The target is the addiction module antidote protein HigA, from Pseudomonadota.

Target sequence: MKNLEALHPGMVLKTMFLEPLKLSVYRVAKDIHVPQTRLSQIIAGERAITPDTALRLSKYFGLEEIFWLELQAVYDLAKQKALMKEELDAIQPFQPKNL

Starting minibinder: DRERERDEREEINREIAEDVIRKFVKQEAKFFKRSGLSPRDVYRFRRKHLRRLFRKFFGEEEVDELIREFLRRFREFFGDDEDFDFDEDDFDFQ

Predicted structure:
């Protein structure tokens, strides 16, 4: 089965920022001083947005510093939960009255 | 089973979409304050792109629902601003 496409942070970057503002990946990468391939891979959903890239993008677009990291975290958790559902279901929450 | 997996993915994408909505309402409120653009122009600009984004992941009825949620939250920030003309929009609050 092919994976259903998830709403990843790179799609948000492309559709909500680059396309509306008519910015190329080349122009953004140059302006925030990162390799163009890093942004291309992020937009393709192949690379996570790390704290370093997140800060540069947030500064560049005038966003809160946490904007991209929170979006990435929501995506990462959704993806990870799908991968390990049975393992998570096997973990019993700590029960304080057993102390 | 495929139906269960589809339902789970839709719920996950819905959670992400709602987070996107909250983030853009917050950011557009700040952007408007700095830019001098009307709330109507900001809403129309962002609605267009949110709709384009959500159509990749949701059916038309669900996209419409998400856009109404965006409008509702956006209105809460601006109140009943007279520059915000509901008669010109594709969506009706009623």
């Amino acid at each position: 089965m092919k994976n259903l496409e998830a709403l990843h942070p790179g799609m948000v970057l492309k559709t909500m920022f680059l396309e509306p503002l008519k910015l190329s990946v080349y122009r953004v990468a140059k302006d925030i001083h990162v390799p163009q391939t890093r942004l291309s891979q992020i937009i393709a959903g192949e690379r996570a947005i790390t704290p370093d890239t997140a800060l540069r993008l947030s500064k560049y677009f005038g966003l809160e510093e946490i904007f991209w990291l929170e979006l990435q975290a929501v995506y990462d958790l959704a993806k990870q939960k799908a991968l390990m559902k049975e393992e998570l279901d096997a973990i019993q929450p700590f029960q304080p009255k057993n102390l | 089973d495929r139906e269960r997996e589809r339902d789970e993915r839709e719920e996950i994408n819905r959670e992400i979409a709602e987070d996107v909505i909250r983030k853009f309402v917050k950011q557009e409120a700040k952007f408007f304050k700095r830019s001098g653009l009307s709330p109507r122009d900001v809403y129309r600009f962002r609605r267009k792109h949110l709709r384009r984004l959500f159509r990749k992941f949701f059916g038309e009825e669900e996209v419409d629902e998400l856009i109404r949620e965006f409008l509702r939250r956006f209105r809460e920030f601006f109140g009943d601003d007279e520059d915000f003309d509901f008669d010109e929009d594709d969506f009706d609050f009623q």

All structures and mutation effects described here come from computational predictions, not measurements.

## Round 1: Q27H and R52D

Q: Where does the Q27H, R52D variant land relative to the starting design?

A: It is predicted to be on par, so the start remains the working design. In binder helix 1, Gln27 hydrogen-bonds to the backbone of target Glu64 and rests against target Phe67, whereas histidine leans on target Leu63. In helix 2, the short Asp52 only grazes target Thr15, which Arg52 lies against. The pair seems tolerated, though one mutation could be offsetting the other.

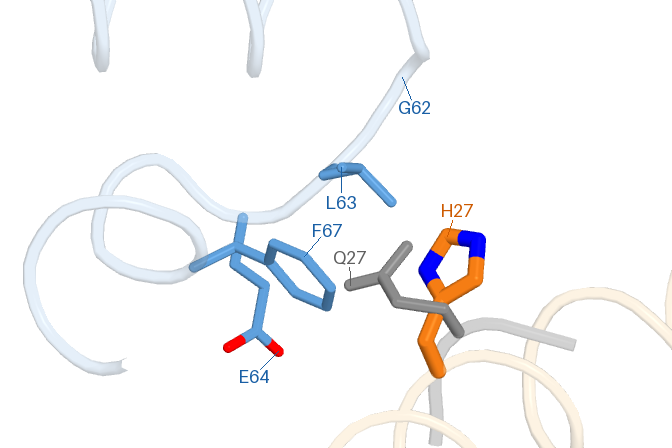
Q27H near target Leu63, Glu64 and Phe67, with the old side chain gray, the new one orange and target residues blue. These views use one predicted model apiece and draw its polar contacts as dashes; the text follows the consensus of the predictions, so the two can differ.

## Round 2: R9H and F57L

Q: How do R9H and F57L affect recognition of the target?

A: Predicted recognition suffers badly, and both are dropped. Binder Arg9, in helix 1, touches target Leu4, while Phe57, in helix 2, covers target Glu5, Ala6, Leu7 and Met11. The variant cannot be placed reliably on HigA. Leucine may be too small to replace the aromatic ring, but either mutation could be responsible.

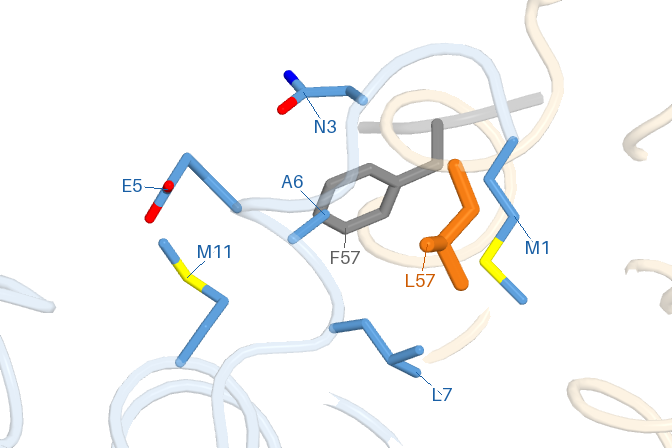
F57L with target Glu5, Ala6, Leu7 and Met11.

## Round 3: L53V

Q: Does L53V weaken or strengthen binding?

A: It greatly weakens predicted binding, so leucine stays. From binder helix 2, Leu53 reaches a largely nonpolar patch formed by target Leu7, Met11, Thr15 and Met16. With valine, no convincing bound arrangement emerges. Valine is also hydrophobic, but it is shorter and branches next to the backbone, which suggests that reach and shape matter here.

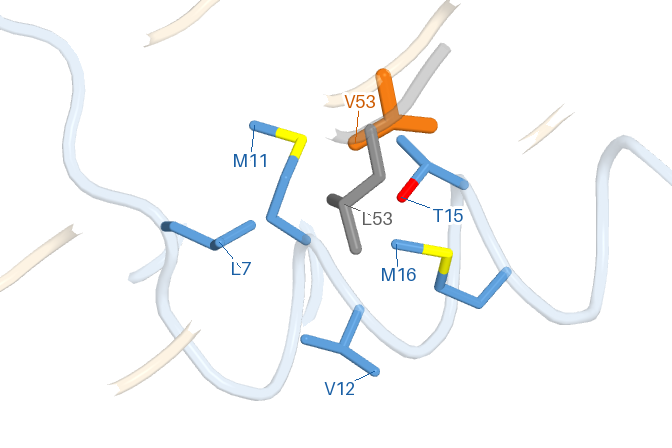
L53V with target Leu7, Met11, Val12, Thr15 and Met16.

## Round 4: R34Y

Q: What would you expect from putting R34Y into the binder?

A: Expect weaker binding, likely, so the mutation is left behind. Arg34 sits in a binder loop and just brushes target Gly62, and tyrosine finds no lasting partner. Elsewhere, binder Lys56 ends up near target Lys14. Those positive charges may repel, but the contacts offer no firm explanation.

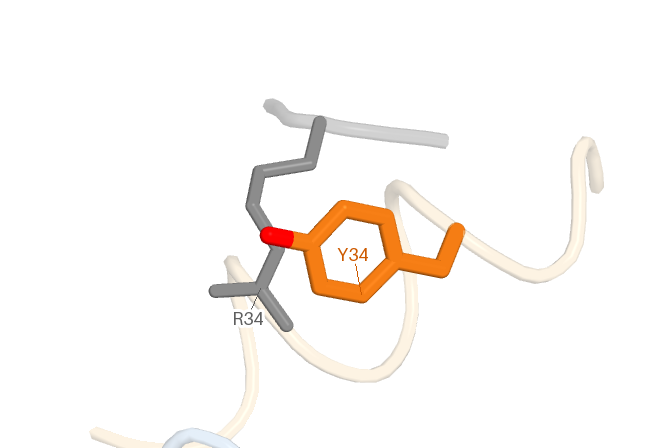
R34Y, with the old binder laid onto the new pose and no target residue close enough to draw.

## Round 5: Q27N

Q: Where does Q27N land relative to the working design?

A: Above it in the predictions, and this variant becomes the working design. Asparagine offers the same amide as glutamine on a side chain one carbon shorter. Binder Asn27 keeps the hydrogen bond to the target's Glu64 backbone and the contact with Phe67, and now also nestles against Glu64. The shorter link may let helix 1 sit more snugly.

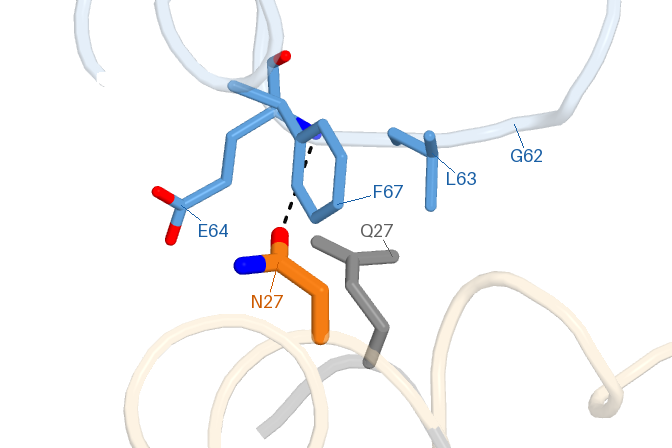
Q27N with target Gly62, Leu63, Glu64 and Phe67.

## Round 6: I12E

Q: What does I12E do to the binder's recognition of HigA?

A: Recognition is predicted to suffer severely, and isoleucine is retained. Ile12, in binder helix 1, lies against target Ala78 and Ala82. The glutamate variant yields no trustworthy complex. Alanine's methyl group suits a greasy neighbour and probably cannot compensate a carboxylate for the water it would lose.

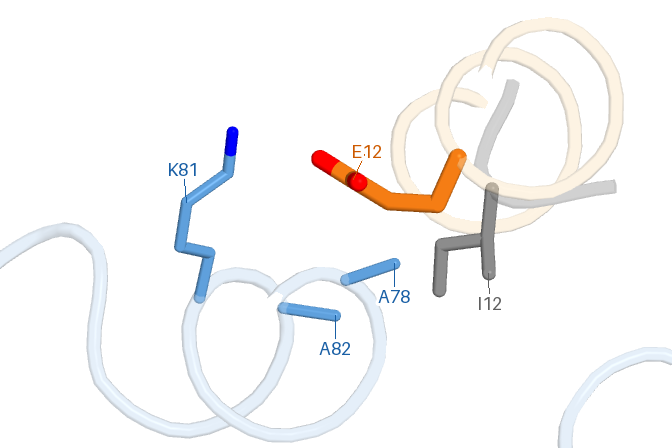
I12E with target Ala78, Lys81 and Ala82.

## Round 7: E15P and K30R

Q: Do E15P and K30R together weaken or strengthen binding?

A: They strengthen predicted binding, and both join Q27N in the working design. In binder helix 1, Glu15 forms a salt bridge with target Lys81, whereas Pro15 merely skims target Val74. Further along, Lys30 rests on target Glu64, while Arg30 makes only glancing contact with target Gly62 and Glu64.

Neither local change explains the gain, but neighbouring contacts shift. Binder Ile12 picks up target Leu4 as binder Arg6 and Arg9 release it, and binder Ile16 reaches target Ala78. Binder Asp19 also approaches the like-charged target Glu70. Proline tends to bend or break helices, so it may reseat this one, although neither mutation can be credited alone.

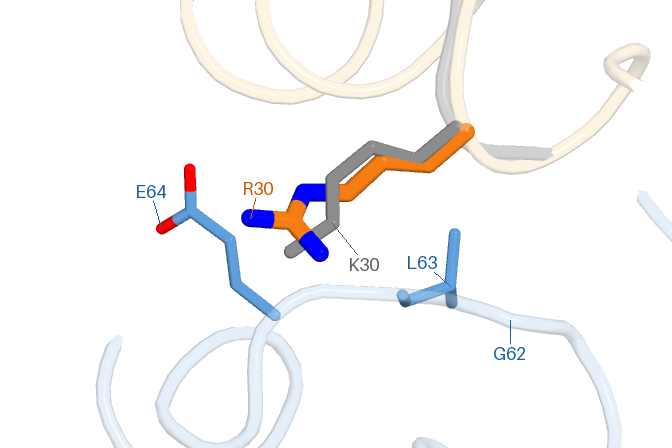
K30R with target Gly62, Leu63 and Glu64.

## Round 8: I12E in a new background

Q: What should we expect if I12E is applied to the updated working design?

A: Expect weaker binding, so it is not adopted. Binder Ile12 now spans target Leu4, Ala78 and Ala82, of which glutamate keeps only Ala82. A new contact between binder Phe31 and target Leu63 does not make up the difference. The penalty is smaller than in round 6, but again points to a preference for a nonpolar side chain.

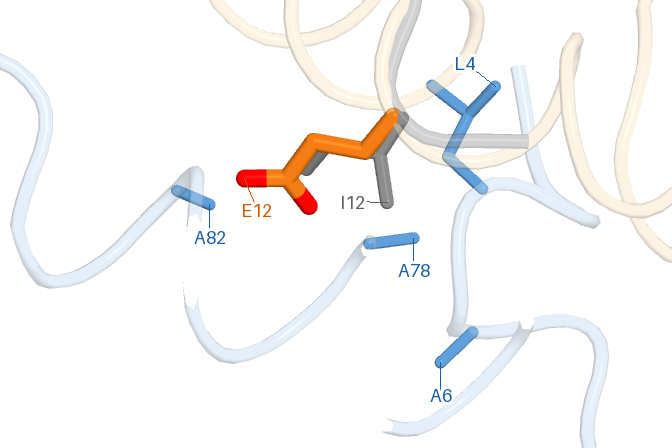
I12E with target Leu4, Ala6, Ala78 and Ala82.

## Round 9: K23N and F31L

Q: How does the K23N, F31L variant compare with the working design?

A: It is predicted to fall below it, and neither helix 1 mutation is kept. Binder Lys23 lays its long chain along target Phe67, Glu70 and Leu71 and forms a salt bridge with Glu70. Asparagine retains Phe67 and a hydrogen bond to Glu70, but loses Leu71 and the charge pairing.

Binder Phe31 fits against target Phe17, Leu21 and Phe61, while leucine hardly reaches target Phe61 and Gly62. Either smaller side chain could account for the decline, which comes despite a new salt bridge from binder Arg30 to target Glu64.

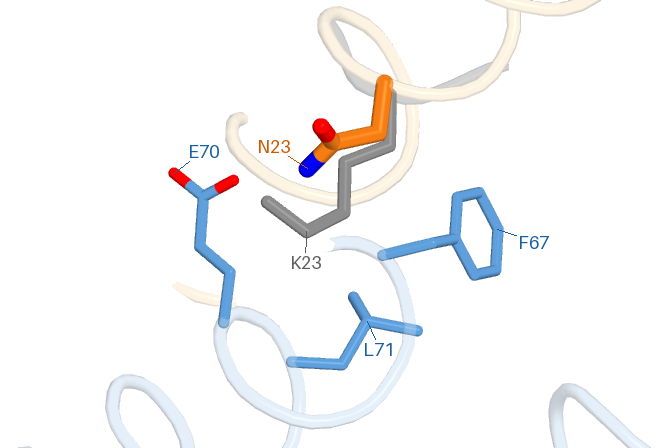
K23N with target Phe67, Glu70 and Leu71.

## Round 10: R9L and I12E

Q: How well does the binder recognise HigA with both R9L and I12E?

A: Far less well, by prediction, and the pair is discarded. Binder Arg9 only brushes target Glu5, whereas Leu9 settles against target Leu4 and Glu5. Binder Glu12 loses target Leu4 but touches Ala78 and Ala82 and forms a salt bridge with Lys79. These plausible contacts don't explain the result. The drop exceeds that for I12E alone in round 8, suggesting that R9L adds a cost in this combination.

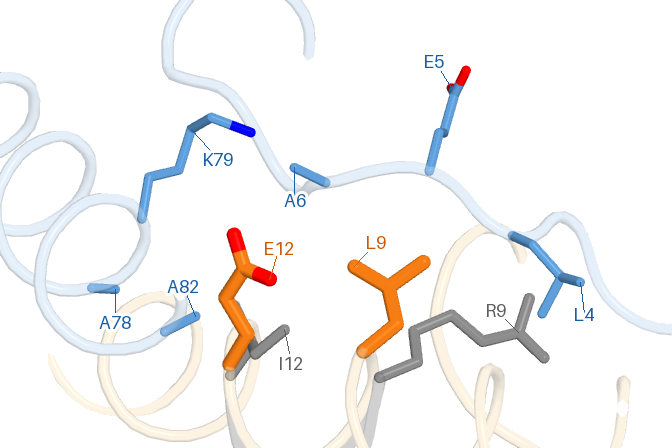
I12E and R9L with target Leu4, Glu5, Ala78, Lys79 and Ala82.

## Round 11: F24Y and L53S

Q: Is binding stronger or weaker with F24Y and L53S?

A: Modelled binding is much weaker, so the working design stands. Binder Phe24, in helix 1, sits among target Val12, Met16, Phe17 and Phe67. Tyrosine, with its extra hydroxyl, hydrogen-bonds to the Met16 backbone but packs only against Phe17. Binder Ser53 trades leucine's broad nonpolar contact for a hydrogen bond to the backbone of target Thr15. The new polar bonds seem a poor exchange for hydrophobic packing, though each mutation's share is unknown.

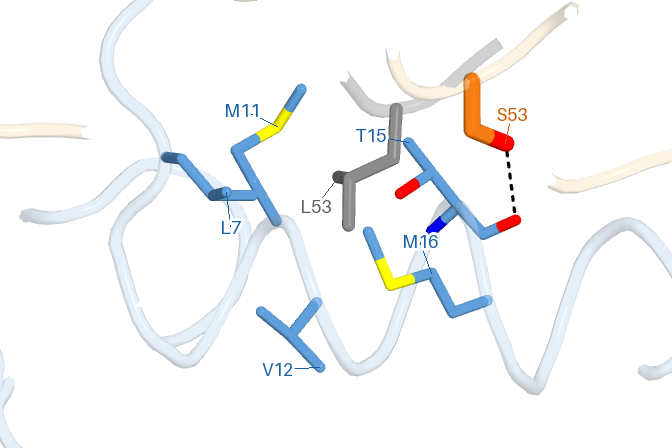
L53S with target Leu7, Met11, Val12, Thr15 and Met16.

## Round 12: I12P and L53H

Q: What would you expect from a binder carrying I12P and L53H?

A: Expect much weaker binding; neither goes forward. Binder Pro12 gives up target Ala78 and Ala82 and scarcely meets Leu4. The more polar His53 holds only target Thr15 out of leucine's whole patch. Binder Asn13 also loses its hydrogen bonds to the backbone of target Glu5 and Leu7, perhaps because the adjacent proline distorts the helix. Either mutation could drive the loss.

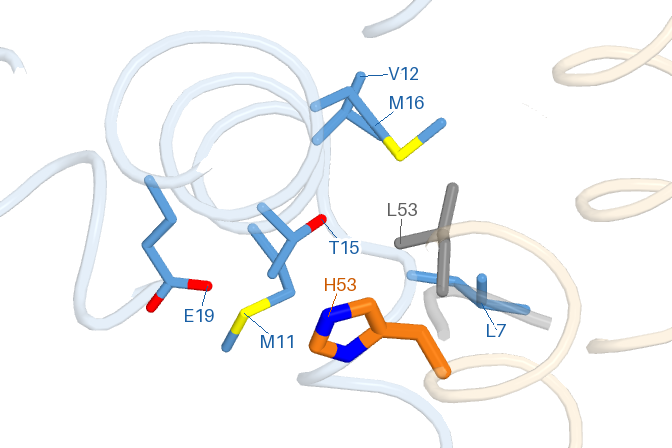
L53H with target Leu7, Met11, Thr15, Met16 and Glu19.

## Round 13: R34H

Q: Where does R34H stand against the working design?

A: About level in the predictions, so arginine stays. Neither side chain at this binder loop position holds a consistent contact with HigA, although binder Phe31 gains one with target Leu63. Little change is reasonable away from the interface, but tyrosine's result in round 4 cautions against assuming that anything fits here.

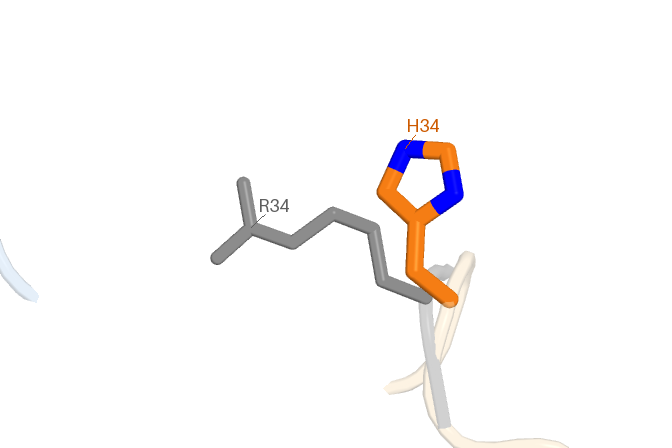
R34H, with no target residue near enough to be shown.

## Round 14: R9H and L53S

Q: What is the effect of R9H and L53S on recognition?

A: Computed recognition falls sharply, and both are set aside. Binder His9 meets target Leu4 in place of arginine's faint contact with Glu5. Binder Ser53 keeps target Met16 but loses Leu7, Met11, Val12 and Thr15, and binder Ile12 slips off target Leu4 and Ala78. Small, polar serine is the natural suspect given round 3, but R9H also features in the large loss of round 2 and cannot be cleared.

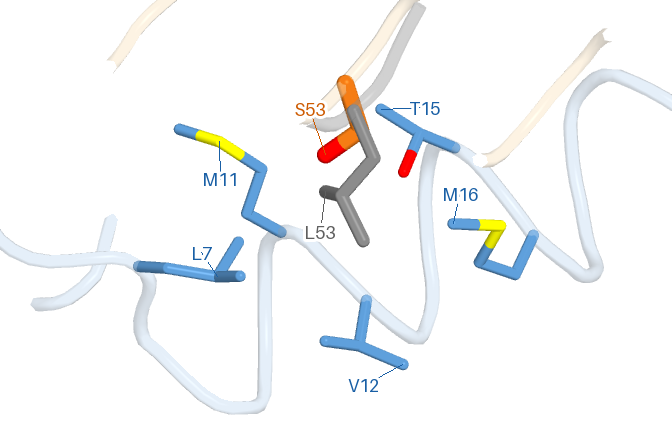
L53S beside target Leu7, Met11, Val12, Thr15 and Met16.

## Round 15: I16T

Q: Does I16T tighten or loosen binding?

A: It is predicted to loosen it greatly, so isoleucine remains. Ile16, in binder helix 1, tucks against target Leu7, Tyr75 and Ala78, and the variant has no dependable placement on HigA. Threonine branches as isoleucine does, but is smaller and carries a hydroxyl, so it probably underfills this hydrophobic site.

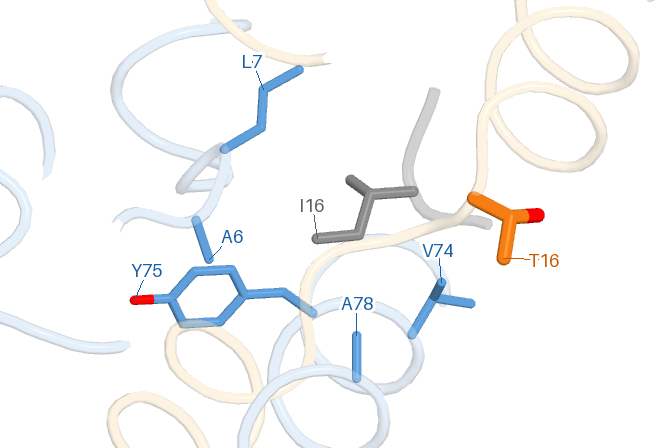
I16T, laid onto the earlier design's pose, with target Leu7, Val74, Tyr75 and Ala78.

## Round 16: N13Y

Q: What would you expect if N13Y were tested against the target?

A: Expect far weaker binding, which leaves the working design unchanged. In binder helix 1, Asn13 hydrogen-bonds to the backbone of target Glu5 and Leu7 and touches Ala6. Tyrosine keeps the Glu5 bond and the Ala6 contact but loses the Leu7 bond. Binder Ile12, Leu53 and Phe54 also part from target Leu4, Val12 and Leu7, respectively, as if the bulky ring were wedging the surfaces apart.

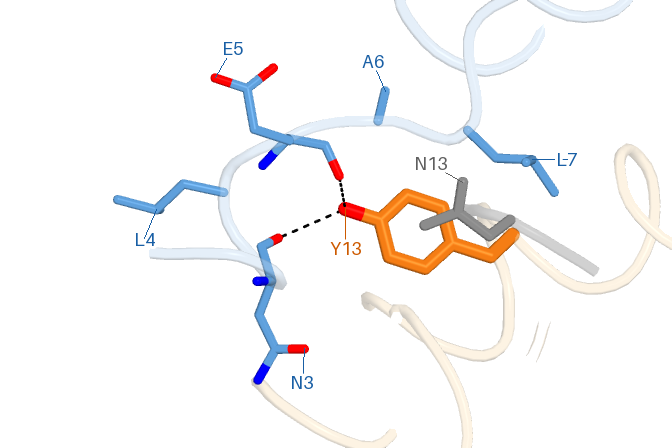
N13Y with target Leu4, Glu5, Ala6 and Leu7.

## What HigA wants from a binder

The best design carries Q27N, E15P and K30R. It is predicted to be far better than the start, and its interface is modelled with confidence.

Final sequence: DRERERDEREEINRPIAEDVIRKFVKNEARFFKRSGLSPRDVYRFRRKHLRRLFRKFFGEEEVDELIREFLRRFREFFGDDEDFDFDEDDFDFQ

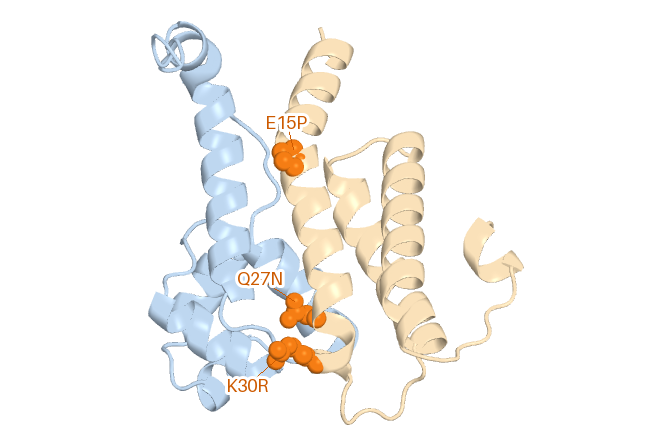
The final complex, with the target pale blue, the binder pale orange and the side chains changed by E15P, Q27N and K30R as orange spheres.

The predictions favor a binder that covers HigA's nonpolar surface with ample hydrophobic side chains. Single mutations make the clearest case for binder Ile12 against target Leu4, Ala78 and Ala82, binder Ile16 against target Leu7, Tyr75 and Ala78, and binder Leu53 against target Leu7, Met11, Val12, Thr15 and Met16. The aromatic rings of binder Phe24, Phe31 and Phe57 extend this cover, though their support comes only from contacts and paired mutations.

Where the target offers its backbone, the predictions favor compact amides: binder Asn13 for target Glu5 and Leu7, and binder Asn27 for target Glu64. Long, positive side chains meet the target's acids, with binder Lys23, Lys26 and Arg52 pairing with Glu70, Glu64 and Glu19, respectively, although no round isolates their value. Binder Pro15 and Arg30 are favored as a pair.

On this evidence, the binder should avoid a negative charge at position 12, smaller or more polar residues at 16 and 53, and a bulky ring at 13. A new hydrogen bond or salt bridge is no assurance of better predicted binding, especially when it comes at the expense of hydrophobic packing.